# Reading a minibinder's interface with ornithine carbamoyltransferase

The starting design is an 81-residue minibinder with four helices, lying across a largely helical surface of its target, ornithine carbamoyltransferase. The binder's first two helices rest against a leucine-rich target helix, its third runs along a neighbouring helix, and its fourth reaches between the two toward the strands beneath.

Target sequence: MPITNHQLPKLKVVFLGEGNNVANSWILGAGILGLNLTICAPQGYEPDKKIYQEGKKIAQKTGAKITVSDNPQEAVKNADILYTDVWVSMSDEKKVDLEERRKIFQPYQLNTQLLNKAKPNCKVMHCLPAHRGEEITDEVMDGPNSIVFDQAENRLHLQKALLVQLLE

Starting binder sequence: NDEIDKLIDEVIDEAMGDNDNVDEFFEKLEEKVKNDPFMKIIVKFFKEFIELRLKYSDLSPKEALKQGLKDFAMIATVFLL

Folding the sequences together gives this model.
């Protein structure tokens, strides 16, 4: 059953990282699906303003709240789901100063201290592969809150279910 | 992971051919899932996601479907928790 049911509190998802195309997908998806979403990104790395405003408009219809924050310590409070992704995509590795990027994003690392500020049963998501020790620590990745491997399998099942319909 | 991404690309290419008509794509998909309550919901949200993606990006219809299926599936796994 979709979590847009009015009888349950909406899930709070916090995306930790750059407001990139993956963040844009989360904004639109959260608006459609009725998920509360915070994009937690450093100043200068916020999501596209048009996408953000559209996501907020859609969210009004589904009852979700979509926000942007540059304060990870506050943003993760009461989160049901923490999502992170690589700080530098493979396509961008040769285009950016990797050491400067790590310094900017270090406060946004999904580590045990940050995770401890979320709900005790908070789920950790990452679309793999991960750069362990950068956007996510080994302790969190392999910890009891992590569902990154179950998520990968469930994503594959959804993709296959859709593809089967297109082939038949 | 790379294998499923290639399969997505191939299936979308075959399903669309030279046709850029996303509405026609979803009409066919909606007909195929009309008797499956779970898949009807998934396709409904996927359609909405793709429509917004096309409105706010410079992607071609095929590119939007390919990348959208990859991204949408990731986000939609929230409902499997």

Every structure and outcome here is computed, so the effects on binding, however believable, remain unmeasured predictions. Each candidate makes one mutation in the current lead, the best design so far, and is compared with it.

## The fourth helix and its neighbours

What does T77Q do at a binder threonine that rests against the target's Asn154 and Arg155? The predicted effect is neutral, and the starting design remains the current lead. Glutamine keeps Asn154, gives up Arg155 and reaches Met125 and Gln151. A longer polar side chain seems acceptable among these mostly polar neighbours.

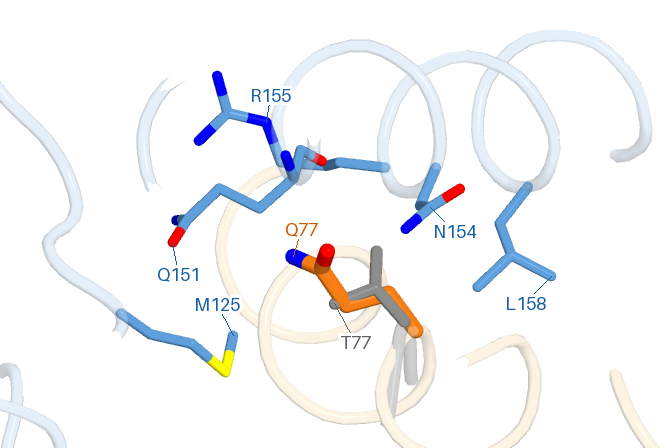
T77Q beside the target's Gln151, Asn154 and Arg155, with the old side chain gray, the new one orange and target residues blue. These views use one predicted model apiece and draw its polar contacts as dashes; only those that persist from model to model count as bonds in the text.

Does E48D, which shortens a binder glutamate lying against the target's Ile32, matter? Its predicted effect is negligible, and it is not kept. Aspartate still touches Ile32 and carries the same charge, so the extra reach of glutamate probably contributes little.

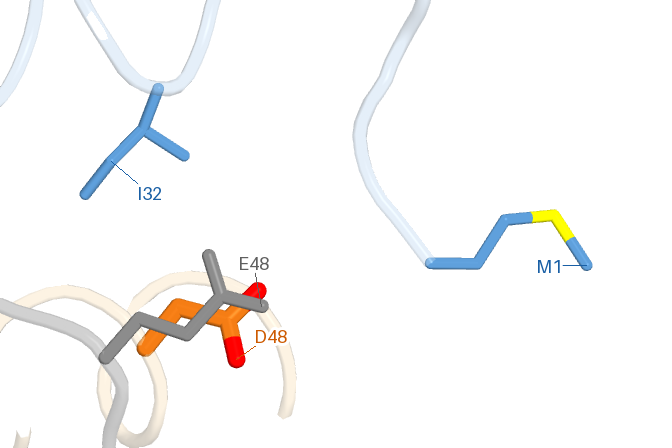
E48D with the target's Met1 and Ile32.

How does T77I fare, placing isoleucine where the binder's threonine meets the target's Asn154 and Arg155? Here the predicted effect is negative, so threonine stays. Isoleucine holds both contacts and adds Met125 and Gln151: touching more residues is no guarantee of improvement. Since threonine and glutamine both do better, this spot may prefer a side chain with a polar group.

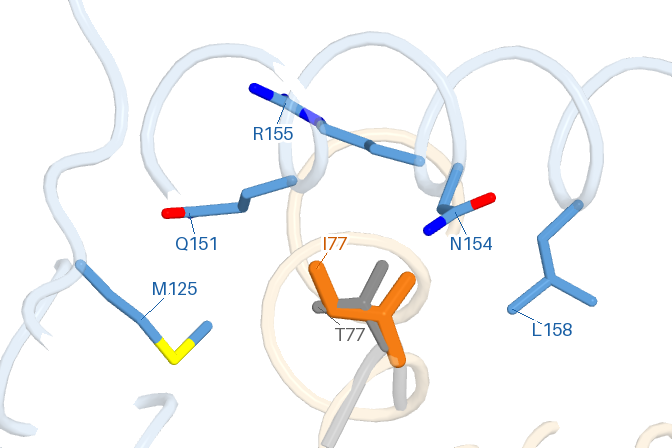
T77I among the target's Met125, Gln151, Asn154 and Arg155.

What follows when F79Y adds a hydroxyl to the binder ring that contacts the target's Pro2, Ile3 and Leu33? The predicted effect is neutral, leaving the current lead in place. Tyrosine retains only Leu33, which suggests that the contacts with the target's N-terminal loop are dispensable here.

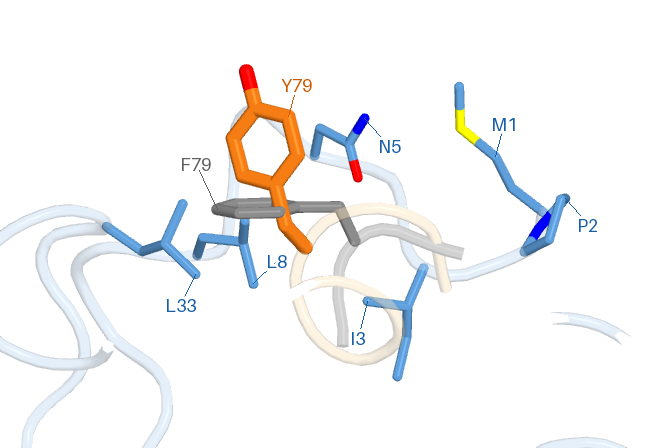
F79Y near the target's Pro2, Ile3 and Leu33.

## Around the rim

Will I4V, trimming the binder isoleucine that touches the target's Leu156 and Gln159, change anything? The mutation has a negligible predicted effect and is set aside. Valine loses Gln159 but stays against Leu156, and that smaller hydrophobic contact appears to be enough.

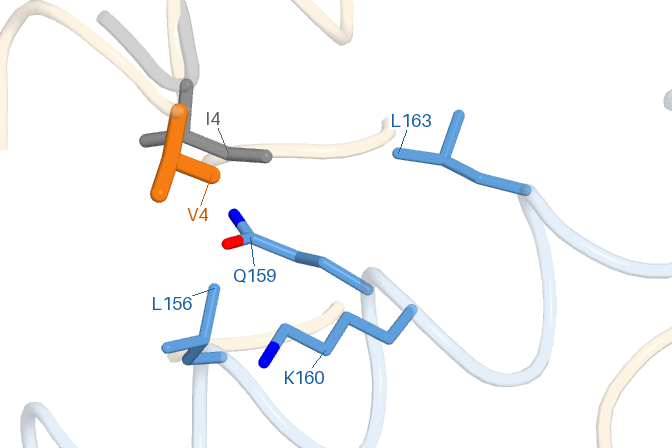
I4V alongside the target's Leu156 and Gln159.

What about L52Y, at a binder leucine nestled among the target's Leu28, Ile32, Glu54 and Ile58? Again the predicted effect is neutral, and leucine is retained. Tyrosine loses Leu28 but keeps the others, while the binder's Tyr56 picks up the target's Lys50. The site seems open enough to accept a ring without rewarding it.

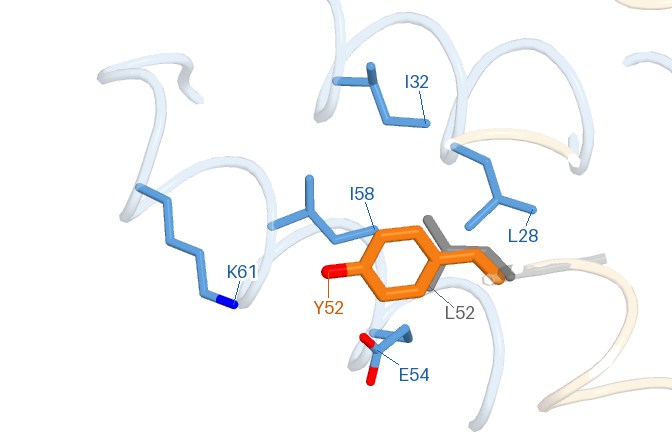
L52Y with the target's Leu28, Ile32, Glu54 and Ile58.

What happens with K70L, where the binder's lysine only grazes the target's Arg155 and Gln159? The predicted effect is positive, and this candidate becomes the current lead. Leucine is just as distant a neighbour to that pair, so its own contacts do not explain the gain. Elsewhere, the binder's Leu29, Tyr56 and Phe72 gain the target's Leu166, Lys50 and Leu33, respectively, while its Ile4, Leu7 and Lys32 give up interactions. A subtle change in how the binder sits is one possibility.

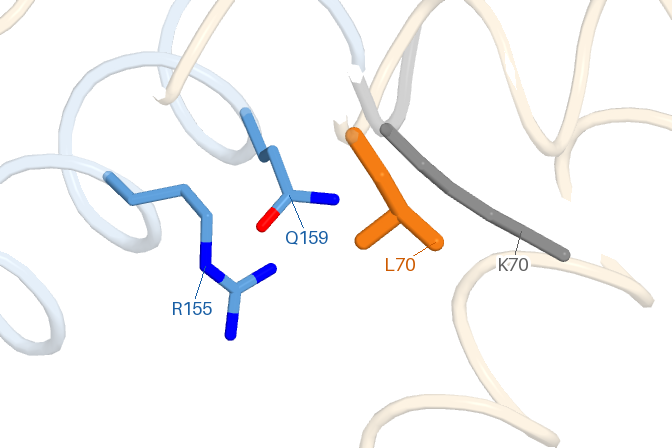
K70L near the target's Arg155 and Gln159.

Does reversing a charge with E48K matter, at the binder glutamate beside the target's Ile32? In the prediction the effect is neutral, and the mutation is dropped. Lysine also leans on Ile32. With glutamate, aspartate and lysine all accepted, the sign of the charge seems unimportant here.

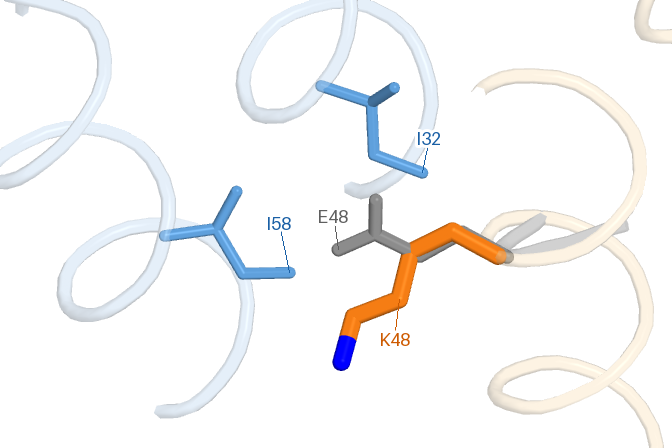
E48K with the target's Ile32 and Ile58.

## Between the target's helices

What does M74A do to a binder methionine that reaches the target's Trp26, Tyr83 and Arg155? Its predicted effect is negative, and methionine stays. Alanine keeps Arg155 but touches neither aromatic residue. Methionine's long, flexible side chain fits well against rings, and removing it probably leaves a hollow.

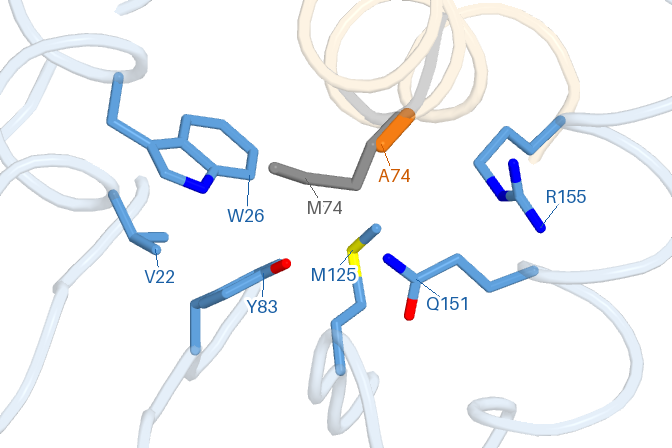
M74A facing the target's Trp26, Tyr83 and Arg155.

How does F49Q play out, given that the binder's phenylalanine covers the target's Ser25, Leu28, Gly29 and Ile32? The predicted effect is strongly negative, so the current lead stands. Glutamine makes a hydrogen bond to the Ser25 backbone but loses the ring's packing, and the binder's Asp71 loses its own hydrogen bond to Ser25. Glycine leaves a flat patch on a helix that a ring can cover closely, and a polar contact is likely a poor substitute.

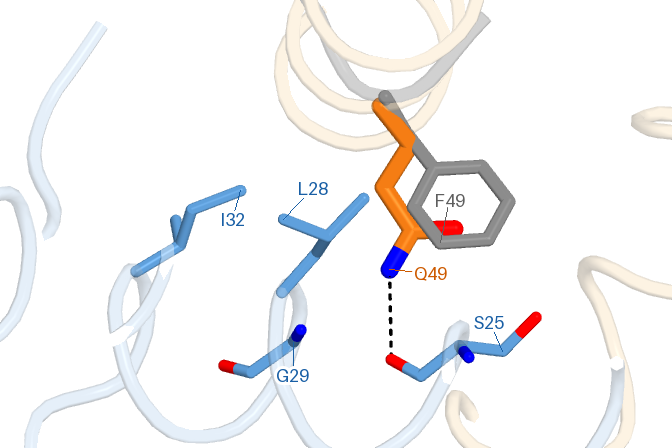
F49Q against the target's Ser25, Leu28, Gly29 and Ile32.

What comes of A73D, which puts an acid in place of the binder alanine touching the target's Arg155 and Gln159? A large negative effect is predicted, and the candidate is discarded. Aspartate forms a salt bridge with Arg155 but loses Gln159, and the binder's Leu69 comes away from the target's Gln159 and Leu163. Fitting a larger, charged group into this close approach may cost more than the salt bridge repays.

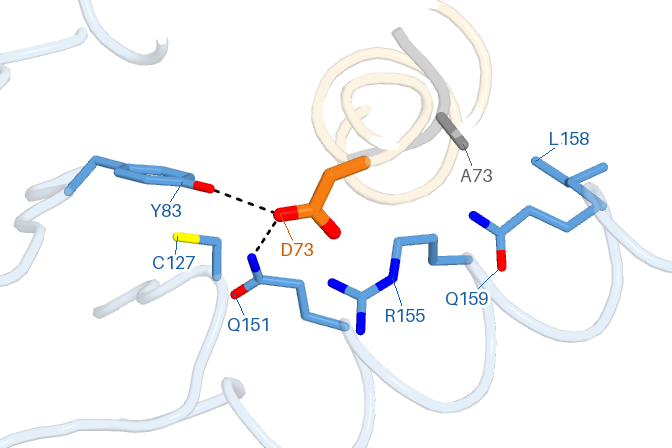
A73D near the target's Arg155, Leu158 and Gln159.

## From the second helix to the binder's tail

What does K32H change, where the binder's lysine touches the target's Gln165 and forms a salt bridge with Glu168? The predicted effect is neutral, and lysine remains. Histidine lacks the salt bridge but stays against Gln165 and hydrogen-bonds to its backbone. The two polar arrangements may be worth about the same, or neither may count for much.

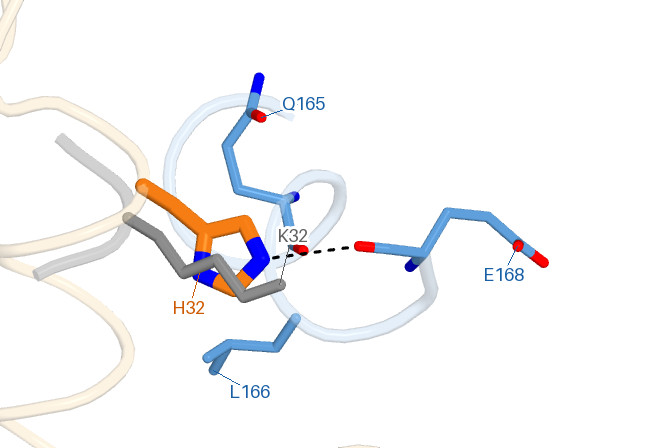
K32H beside the target's Gln165 and Glu168.

How does V78A fare at a binder valine surrounded by the target's Leu11, Trp26, Leu35, Ile81 and Met125? This mutation's predicted effect is negative, so valine is kept. Alanine reaches only Trp26 and Met125. Valine's branched side chain probably fills a hydrophobic pocket that a lone methyl group leaves partly empty.

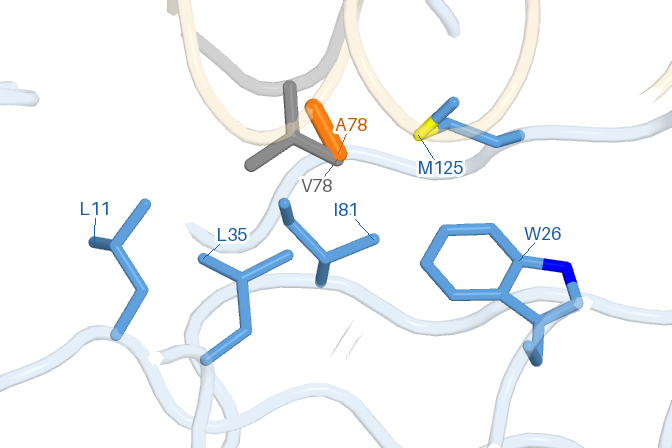
V78A among the target's Leu11, Trp26, Leu35, Ile81 and Met125.

And L81M, at the binder's terminal leucine, which lies on the target's Ile81, Lys123 and Ile147? No appreciable effect is predicted, and the current lead is unchanged. Methionine lets go of Lys123 but keeps both isoleucines, so either hydrophobic side chain seems to serve.

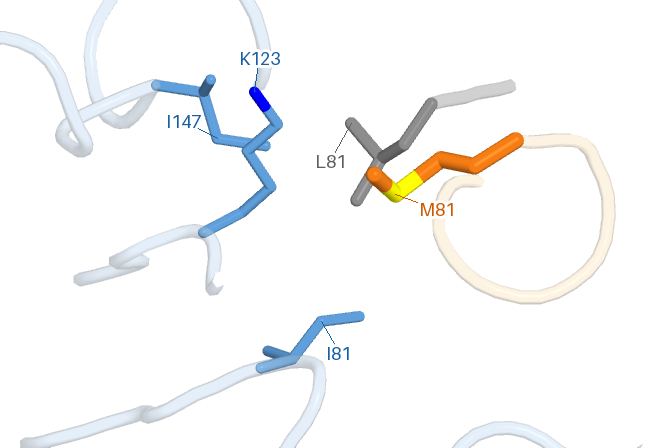
L81M with the target's Ile81, Lys123 and Ile147.

## The third helix and the first helix's flank

What results from F45D, exchanging a binder ring that touches the target's Ile3, Ile32 and Leu33 for a small acid? The predicted effect is positive, and the candidate takes over as the current lead, carrying K70L with it. Aspartate keeps Ile32 and Leu33 and loses Ile3, while the binder's Ile42 and Leu70 gain the target's Leu162 and Arg155, respectively. Shedding bulk may let the binder settle closer, but the contacts give no reason to favor an acid beside hydrophobic residues.

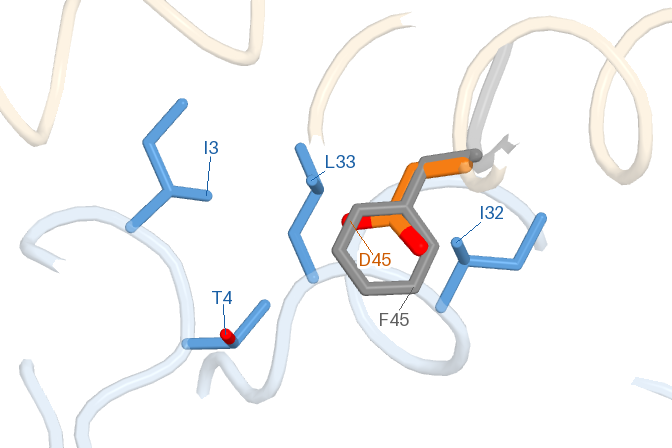
F45D near the target's Ile3, Ile32 and Leu33.

Does N1G matter, at a binder asparagine that has no lasting contact with the target in the current lead? The predicted effect is neutral, and asparagine stays. Glycine makes no stable contact either, as might be expected at a loose chain end.

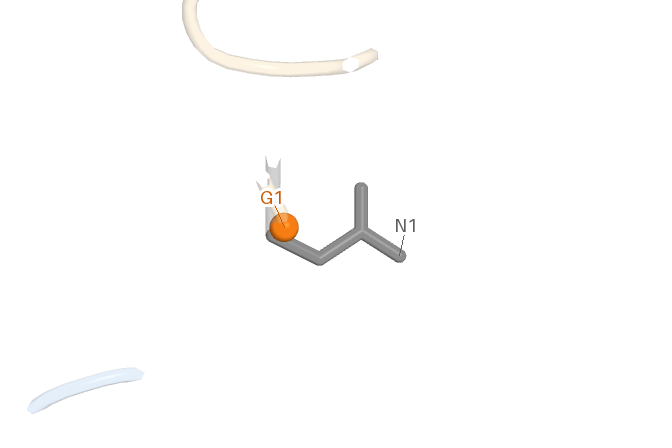
N1G, with no target residue near enough to be drawn.

What does I4M do by lengthening the binder isoleucine that now touches only the target's Leu156? Its predicted effect is negligible, and it is not adopted. Methionine keeps Leu156 and extends to Lys160. Valine, isoleucine and methionine all reach Leu156, so exact size seems to matter little.

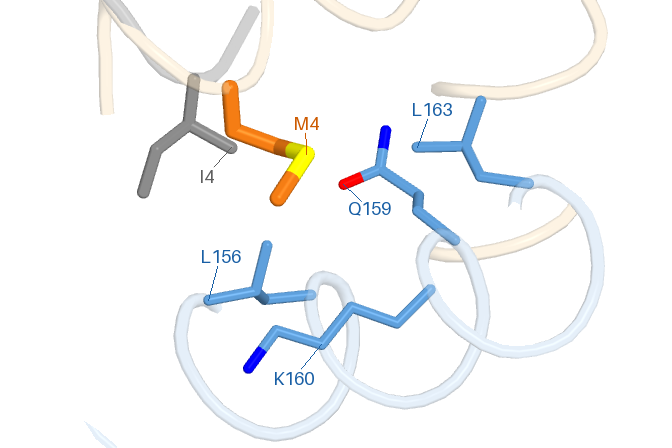
I4M alongside the target's Leu156 and Lys160.

What happens when L70R puts a positive charge where the binder's leucine rests against the target's Arg155? The prediction is a neutral effect, and leucine stays. Arginine only brushes Arg155 and Gln159. Because it does about as well as leucine, though in a design that also carries F45D, the earlier gain from K70L is hard to attribute simply to removing charge repulsion.

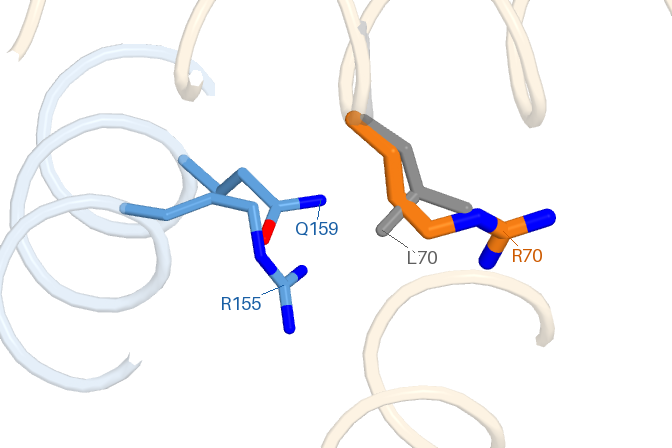
L70R near the target's Arg155 and Gln159.

## What the target asks of a binder

The best design carries K70L and F45D, and together their predicted effect relative to the start is strongly positive. Its modelled interface is a confident one.

Final binder sequence: NDEIDKLIDEVIDEAMGDNDNVDEFFEKLEEKVKNDPFMKIIVKDFKEFIELRLKYSDLSPKEALKQGLLDFAMIATVFLL

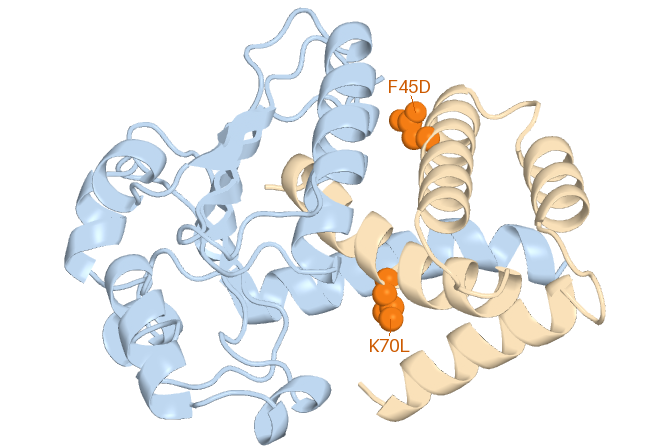
The whole final complex, with the target pale blue, the binder pale orange and the side chains that differ from the start as orange spheres.

The predictions favor a binder that preserves its hydrophobic core of contacts: a ring at Phe49 over the target's Gly29 and its neighbours, a long side chain at Met74 against the target's Trp26 and Tyr83, and a branched one at Val78 in the pocket around the target's Leu35, Ile81 and Met125. On the same helix, they favor a small, uncharged residue at binder position 73 and a polar one, threonine or glutamine, at 77.

At the edges, aspartate is preferred to phenylalanine at binder position 45 and leucine to lysine at 70, for reasons the contacts leave unclear. Binder positions 1, 4, 32, 48, 52, 79 and 81 tolerate the alternatives tried. The predictions argue against shrinking Met74 or Val78, placing isoleucine at 77, and above all trading the close fit of Phe49 or Ala73 for a hydrogen bond or salt bridge.